# Substitutions in a nanobody against the NO VEIN C-terminal domain

Let us start with a tryptophan. It sits in a loop of our target, just after a phenylalanine and a proline, and carries the largest side chain a protein can offer. The target is the Protein NO VEIN C-terminal domain-containing protein from Bacteroidota, possibly just one domain of it.

Target sequence: MNANKLAIIVSYYLARFDKEAVSNLGYKSINEAFEETALKLGVNKIYIKLRRDEFDPAFPWRIGWQRPMAKRIIKTIEAFQELNESDVREIVLNILNNKDYRDSEEINNIITLTQETQNKGKLSPGKFILRGPTGKQAEEYFIEYYKTYQKPEQGILRDTRDLGCGYDFEIQNGSQRFFVEIKGLSEISGGVLFTNKEWSVALTSGNSYYLVIVKNLKNKPKIVFIQNPTFKLKAKKIIYTSVQIQWAISDNLINSIQ

Starting nanobody: QVKLEESGGGLVQAGRSLRLSCAASEHLSSFFAMGWFRQAPGKERESVAVILLKSGDTSYADSVKGRFTISRDNAKKTLYLQMNSLKPEDTAVYYCAAMDLKTRGKVSWGQGTQVTVSS

Computed backbone of the complex, before any changes:
């Protein structure tokens, strides 16, 4: 892991939240914060101070805006600017105190957001990302499918898509309630993404929660049902753009339980 | 090119109030931060009040905390500084500033407006 890149994230927190950050990390002064965070990261304390000072143009308690900022500094601001103090603090505390986190896919994704564009031009399209109209097509396919086959559970289908509740549909079967989340793929293969809300609801709902994947939407669709997906599948937490939490399930993992 | 135009300065008795305005040529949401700076004769320019436009975070110089308030009106593309309980040491040229991340933090400055506080 590149300790210098992690130090930039810590330096951002100290620059943006200043005295509040120092206090909430449990230090008595900014100089102690430089020393202790540098020690934990294995970098020079002067490096932490210099990186923190590079944020001076962006933050109001600093001496005026005297120099342009490097692109990595700007990308760091952009990645974190909509998070509040407690959200940023949680990430920083994990960086400082959890060595396994420093090598996690989560932190690697964060680092990627904060760095200059490098050789990322070729990614595997569609591996974890679903696109716009595919989701609507999958939902409509499922609605028609449910009318005919009453799967995954018999009952009355209720549309909950506009409620922001972490699932697209509810099936009521007498006293039993089931929750259905629809994911669509234009191709025969691909991973799916859950929002943090969807994943959380799936966790708490257990066997009452179904993931329904409608694949191959550009041709003849194929539908797959997965009960209790958070138990049966592993997801990788991904933080995007302005540090959003998502959960990715790979195609390989989906296929491994069929 | 961003244009910033300050107004509302003038001569005022100590203890009284003024409100400065800064009209921007662009919508305020296009900036990362905006703020008020001041420069007294023979001194360096100093930060007075700044607002981060995405988060809403504000910051004030210790010498003005509790007396000055920064605010904005997005519809009017205008930044304000409400200055209450003015003191002779608040006498300075006040500058509006805006920073855009797209220009790597380059700052656009207004021409300044004079505030003079008499005893």
């Amino acid at each position: 892991m590149n300790a210098n890149k992690l130090a930039i994230i810590v330096s951002y927190y100290l620059a943006r939240f200043d005295k509040e950050a120092v206090s909430n990390l449990g230090y008595k002064s900014i100089n102690e914060a430089f020393e202790e965070t540098a020690l934990k990261l294995g970098v020079n304390k002067i490096y932490i101070k210099l990186r923190r000072d590079e944020f001076d143009p962006a933050f109001p308690w600093r001496i005026g805006w005297q120099r342009p900022m490097a692109k990595r500094i700007i990308k760091t601001i952009e990645a974190f600017q909509e998070l509040n103090e407690s959200d940023v603090r949680e990430i920083v505390l994990n960086i400082l105190n959890n060595k396994d986190y420093r090598d996690s896919e989560e932190i690697n994704n964060i680092i990627t957001l904060t760095q200059e564009t490098q050789n990322k031009g070729k990614l595997s399209p569609g591996k974890f990302i679903l696109r716009g109209p595919t989701g609507k097509q999958a939902e409509e396919y499922f609605i028609e499918y449910y009318k005919t086959y009453q799967k995954p559970e018999q009952g009355i289908l209720r549309d909950t898509r506009d409620l922001g509740c972490g699932y697209d549909f509810e099936i009521q079967n007498g006293s039993q309630r089931f929750f259905v989340e629809i994911k669509g793929l234009s191709e025969i293969s691909g991973g799916v993404l859950f929002t943090n809300k969807e994943w959380s609801v799936a966790l708490t709902s257990g066997n009452s929660y179904y993931l329904v994947i409608v694949k191959n939407l550009k041709n003849k669709p194929k539908i797959v049902f997965i009960q209790n997906p958070t138990f049966k599948l592993k997801a990788k937490k991904i933080i995007y753009t302005s540090v959003q939490i998502q959960w990715a399930i790979s195609d390989n993992l989906i296929n491994s339980i069929q | 090119q961003v244009k910033l135009e300050e107004s509302g300065g003038g001569l005022v008795q100590a203890g009284r109030s003024l409100r400065l305005s800064c009209a921007a040529s662009e919508h305020l949401s296009s900036f990362f931060a905006m703020g008020w700076f001041r420069q007294a004769p023979g001194k360096e320019r100093e930060s007075v009040a700044v607002i981060l436009l995405k988060s809403g975070d504000t910051s004030y110089a210790d010498s003005v905390k509790g007396r000055f308030t920064i605010s904005r009106d997005n519809a009017k593309k205008t930044l304000y500084l409400q200055m209450n309980s003015l003191k002779p040491e608040d006498t300075a040229v006040y500058y509006c500033a805006a920073m855009d991340l797209k220009t790597r933090g380059k700052v656009s400055w207004g021409q300044g407006t004079q505030v003079t506080v008499s005893s």

Numbering runs sequentially along each chain, without an antibody scheme. All structures and binding changes here were computed, and none was checked by measurement. Each variant was compared with the parent sequence, meaning the best design up to that point. At the outset, the nanobody could not be placed reliably on the target.

## V107T

Our first variant, V107T in CDR3, scored level with the parent sequence. Threonine kept valine's shape and added a hydroxyl, but neither version had a dependable binding position. Valine stayed.

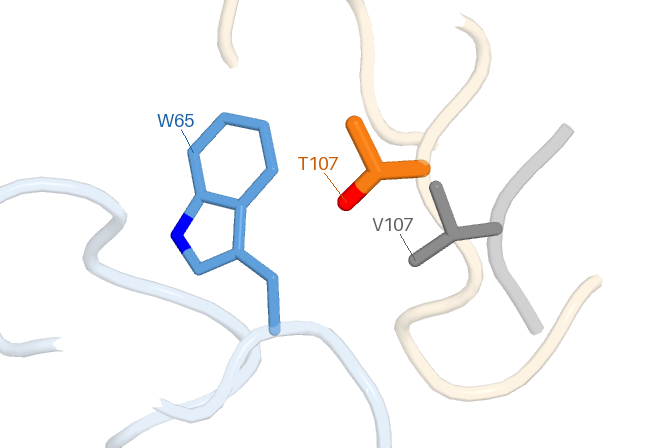
V107T is shown with target W65, with the old side chain in gray, the new one in orange and target residues in blue. Here and below, any dashes link polar atoms that lie close in one sampled model; the text goes by what most predictions agree on, which may be fewer bonds.

## F32H and M99Q

Together, F32H in CDR1 and M99Q in CDR3 brought a large predicted gain. A defined complex now emerged. Binder H32 rested against target A58 and hydrogen-bonded to its backbone, while binder Q99 bonded to the backbone of target P57 and touched W65. Both substitutions had given the loop polar partners, though this variant could not divide the credit. Both were carried forward.

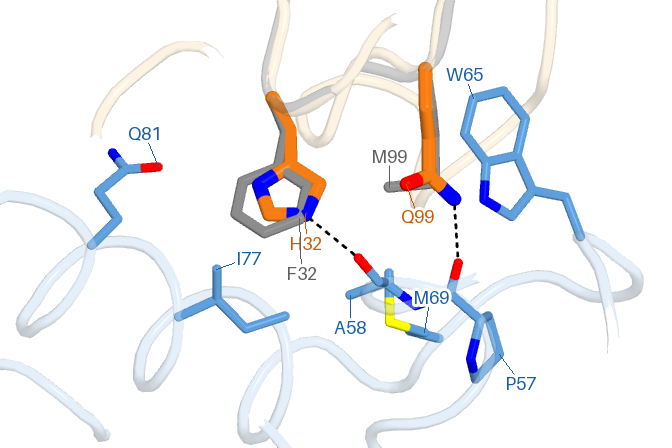
F32H and M99Q appear with target P57, A58 and W65, the old binder laid onto the new pose.

## H32F

Reversing only the CDR1 substitution, H32F, scored far below the parent sequence. The complex became uncertain again, so Q99 alone was insufficient. Phenylalanine lacks histidine's ring nitrogens, and losing the hydrogen bond to target A58 was the likely cause. Histidine remained.

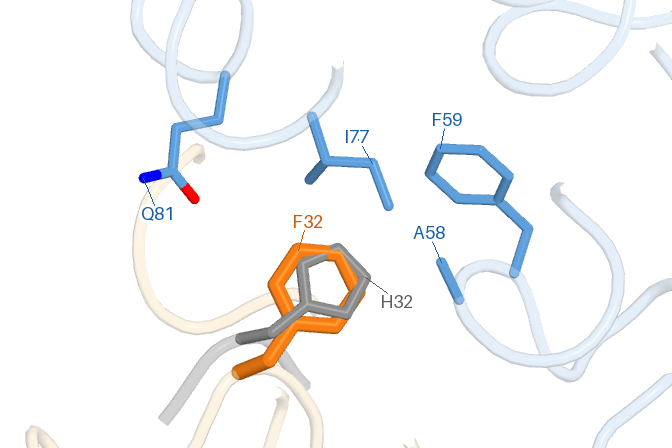
H32F is shown with target A58, F59, I77 and Q81.

## S59R

In CDR2, S59R was expected to help. Serine had touched target W61, our tryptophan. Arginine kept that contact and also hydrogen-bonded to the backbone of target R16, so its reach may have been the advantage. This variant became the parent sequence.

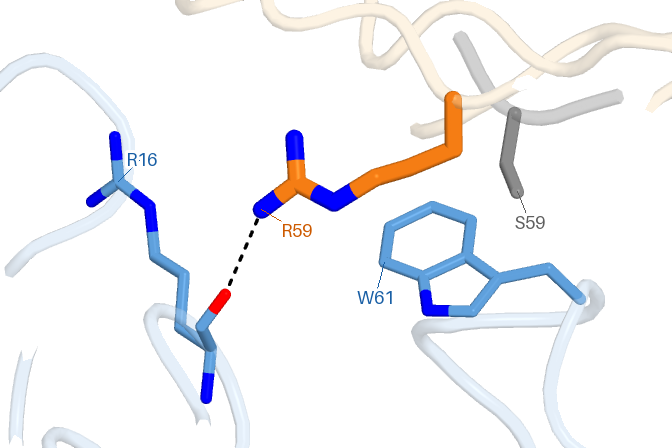
S59R is shown with target R16 and W61.

## L101A

L101A, in CDR3, was a much poorer predicted binder. Leucine had nestled against I74 and I77 on a target helix; with alanine, no reliable complex formed. A methyl group was presumably too short to cover that hydrophobic patch. Leucine was kept.

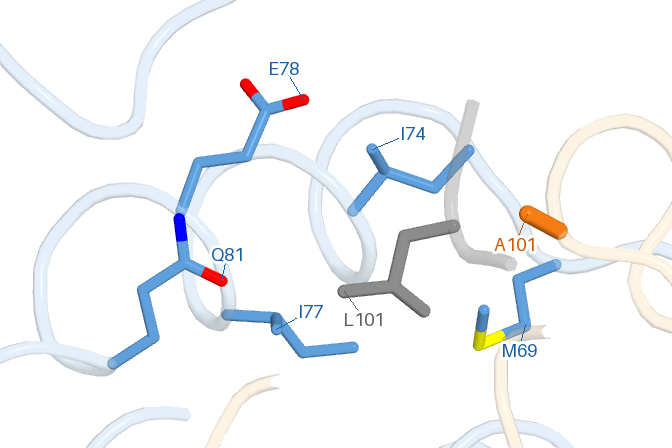
L101A appears with the target helix residues I74, I77, E78 and Q81.

## S55P

Back in CDR2, S55P produced a predicted loss. Serine had only grazed target R16 and Q81, whereas proline pressed against R16. Closer contact did not explain the loss; perhaps the rigid ring or the missing hydroxyl suited this loop poorly. Serine stayed.

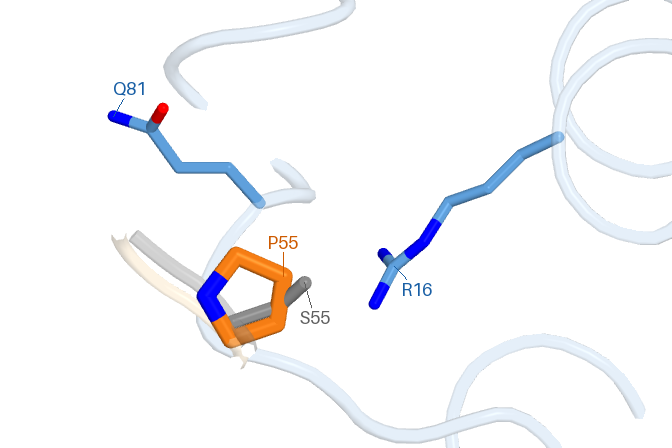
S55P is shown with target R16 and Q81, the old binder laid onto the new pose.

## H32F with R59 present

H32F returned, now alongside binder R59, and scored below the parent sequence. This time the complex held, and phenylalanine lay against target A58, F59, I77 and Q81. Notice that it touched more of the target than histidine had, yet that apparently could not repay the lost backbone hydrogen bond. Histidine was retained.

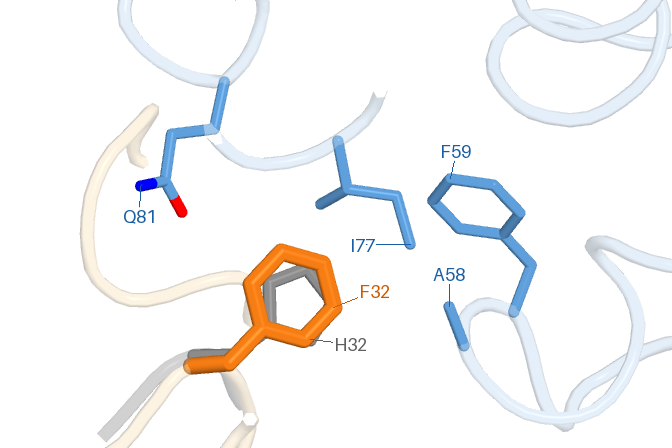
H32F in the R59 background is shown with target A58, F59, I77 and Q81.

## L101K

The CDR3 substitution L101K was expected to hurt badly. Leucine's fit against target I74 and I77 gave way to an uncertain complex. Lysine had length but ended in a charge; taken with alanine, this suggested that the patch needed hydrophobic bulk. Leucine remained.

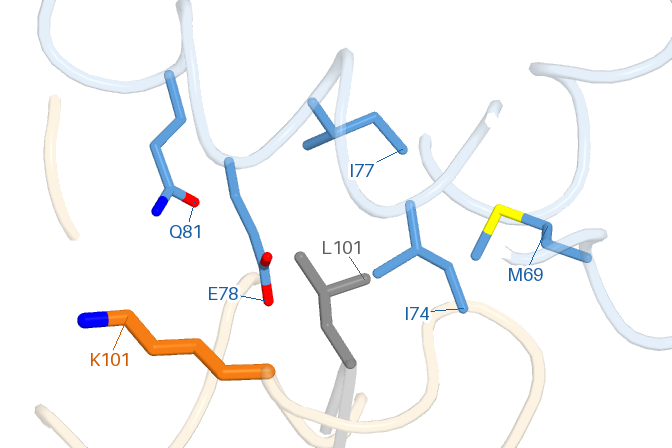
L101K appears with target I74, I77 and E78, the variant laid onto the earlier design's pose.

## A33Y

With A33Y in CDR1 came a large predicted gain. Alanine had made no lasting contact, while tyrosine reached target A58 and P60. Aromatic rings sit well against proline, and this one probably filled unused space beside the loop. Tyrosine joined the parent sequence.

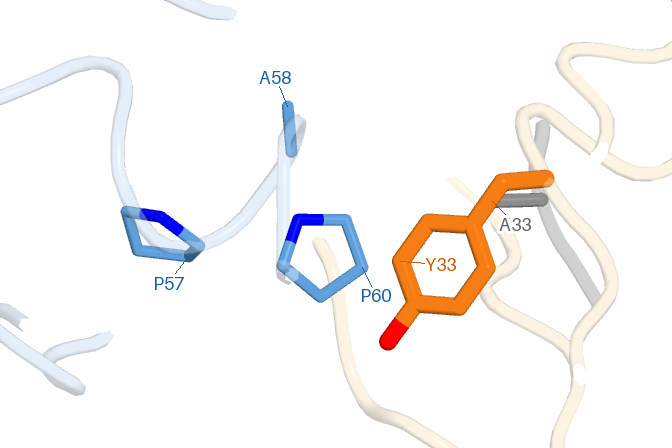
A33Y is shown with target P57, A58 and P60.

## R59P

R59P, in CDR2, scored about the same as the parent sequence. Proline gave up the bond to target R16's backbone but still touched W61. Elsewhere, binder S47 gained contact with W61 and binder L101 with I74, possibly compensating. Arginine stayed.

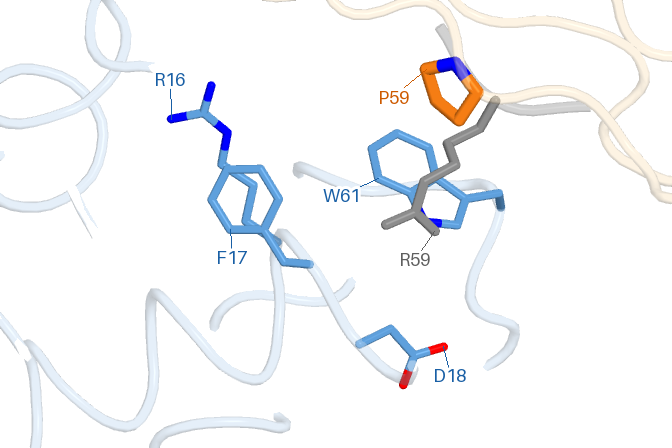
R59P is shown with target R16, F17, D18 and W61.

## R59T

Nor did R59T bring any clear predicted change. Threonine likewise kept the contact with target W61 and lost the bond to R16, suggesting that this bond was dispensable with binder Y33 in place. The parent sequence stood.

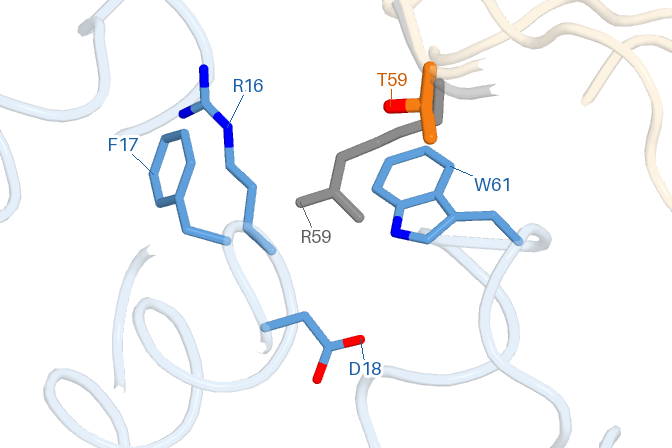
R59T is shown with target R16, F17, D18 and W61.

## H27F

H27F in CDR1 was expected neither to help nor to hurt. Neither ring touched the target consistently, so the added hydrophobicity seemingly had nothing to work on. It was not carried forward.

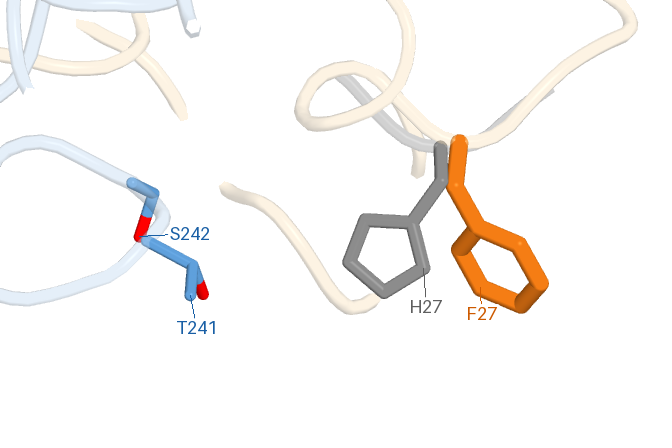
H27F appears with target T241 and S242.

## R59D

R59D scored far below the parent sequence. Aspartate still touched target W61, but the bond to R16's backbone disappeared, as did a hydrogen bond from binder S55 to R16. Proline and threonine had managed without the backbone bond, so the negative charge was the likelier culprit, perhaps repelled by target D18. Arginine was kept.

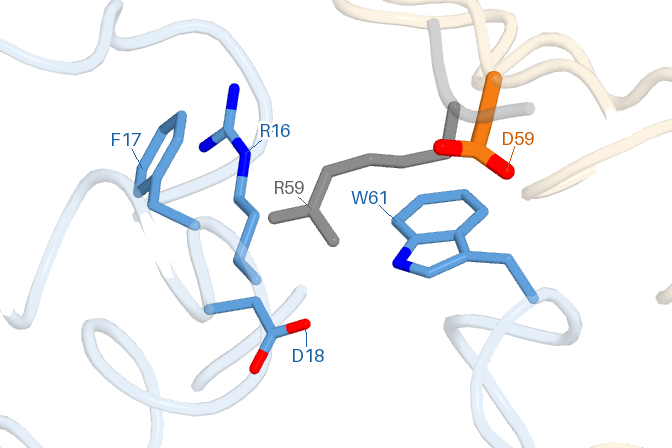
R59D is shown with target R16, F17, D18 and W61.

## R59F and R104G

Pairing R59F in CDR2 with R104G in CDR3 gave an essentially equal predicted binder. Phenylalanine touched target W61 without bonding to R16. Binder R104 had lain against target P68 and I74, its backbone hydrogen-bonded to that of M69; glycine merely brushed them. Both substitutions may have been harmless, or their effects may have cancelled. Neither was adopted.

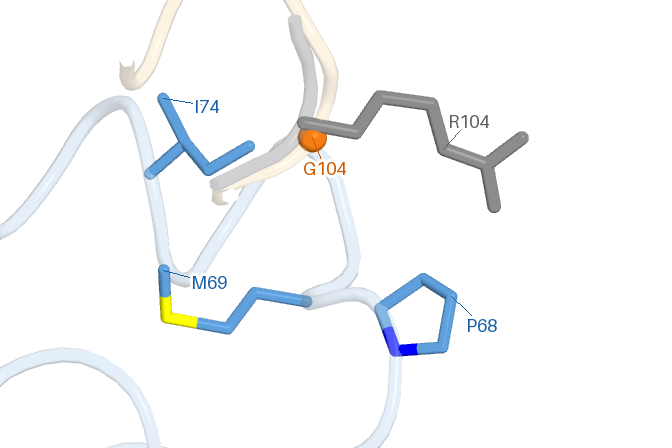
R104G is shown with target P68, M69 and I74.

## L52I

Moving one methyl group in CDR2, L52I, led to a predicted loss. Leucine had touched target R16, F59 and W61; isoleucine kept only the aromatic partners. The hydrogen bonds from binder S55 and R59 to target R16 also vanished, so branching nearer the backbone may have shifted the loop. Leucine stayed.

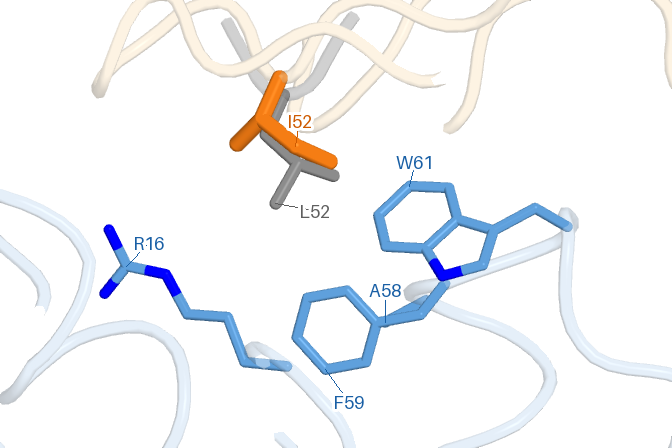
L52I appears with target R16, A58, F59 and W61.

## Q99M

Restoring methionine in CDR3, Q99M, made a better predicted binder. Glutamine's bond to the backbone of target P57 was exchanged for contact with A58. In this background, a nonpolar side chain apparently fitted better, and the result pointed to histidine as the lasting contribution of the earlier pair. Methionine was kept.

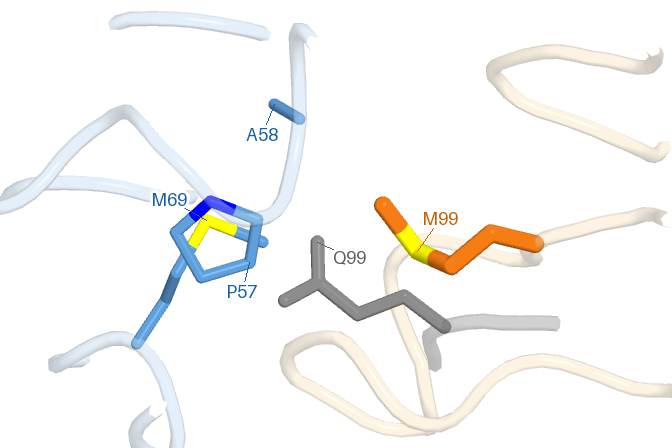
Q99M is shown with target P57, A58 and M69.

## What this target wants

That last variant was the best overall. It differed from the start by F32H, A33Y and S59R, scored far above it, and had a confidently modelled interface.

Final nanobody: QVKLEESGGGLVQAGRSLRLSCAASEHLSSFHYMGWFRQAPGKERESVAVILLKSGDTRYADSVKGRFTISRDNAKKTLYLQMNSLKPEDTAVYYCAAMDLKTRGKVSWGQGTQVTVSS

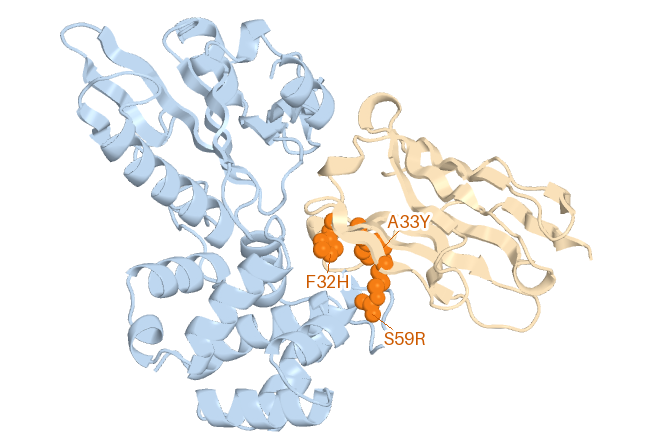
The final complex shows the target in pale blue, the binder in pale orange and side chains differing from the start as orange spheres.

So what did the predictions favor? Along the target loop from A58 to W61, they favored a backbone hydrogen bond surrounded by close packing: histidine at binder 32, tyrosine at 33, leucine at 52 and methionine at 99. Binder F37 and V50, never varied, also covered P60. Against the helix bearing I77, they favored the hydrophobic bulk of leucine at binder 101.

Around that core, binder S55 hydrogen-bonded to target R16, and D57, untested, formed a salt bridge with it. Binder R104 met P68, M69 and I74, though its importance was unresolved. Binder R59 ended up touching only W61, and proline or threonine had scored comparably there.

The predictions argued against phenylalanine at binder 32, isoleucine at 52, proline at 55, aspartate at 59, and a tiny or charged side chain at 101.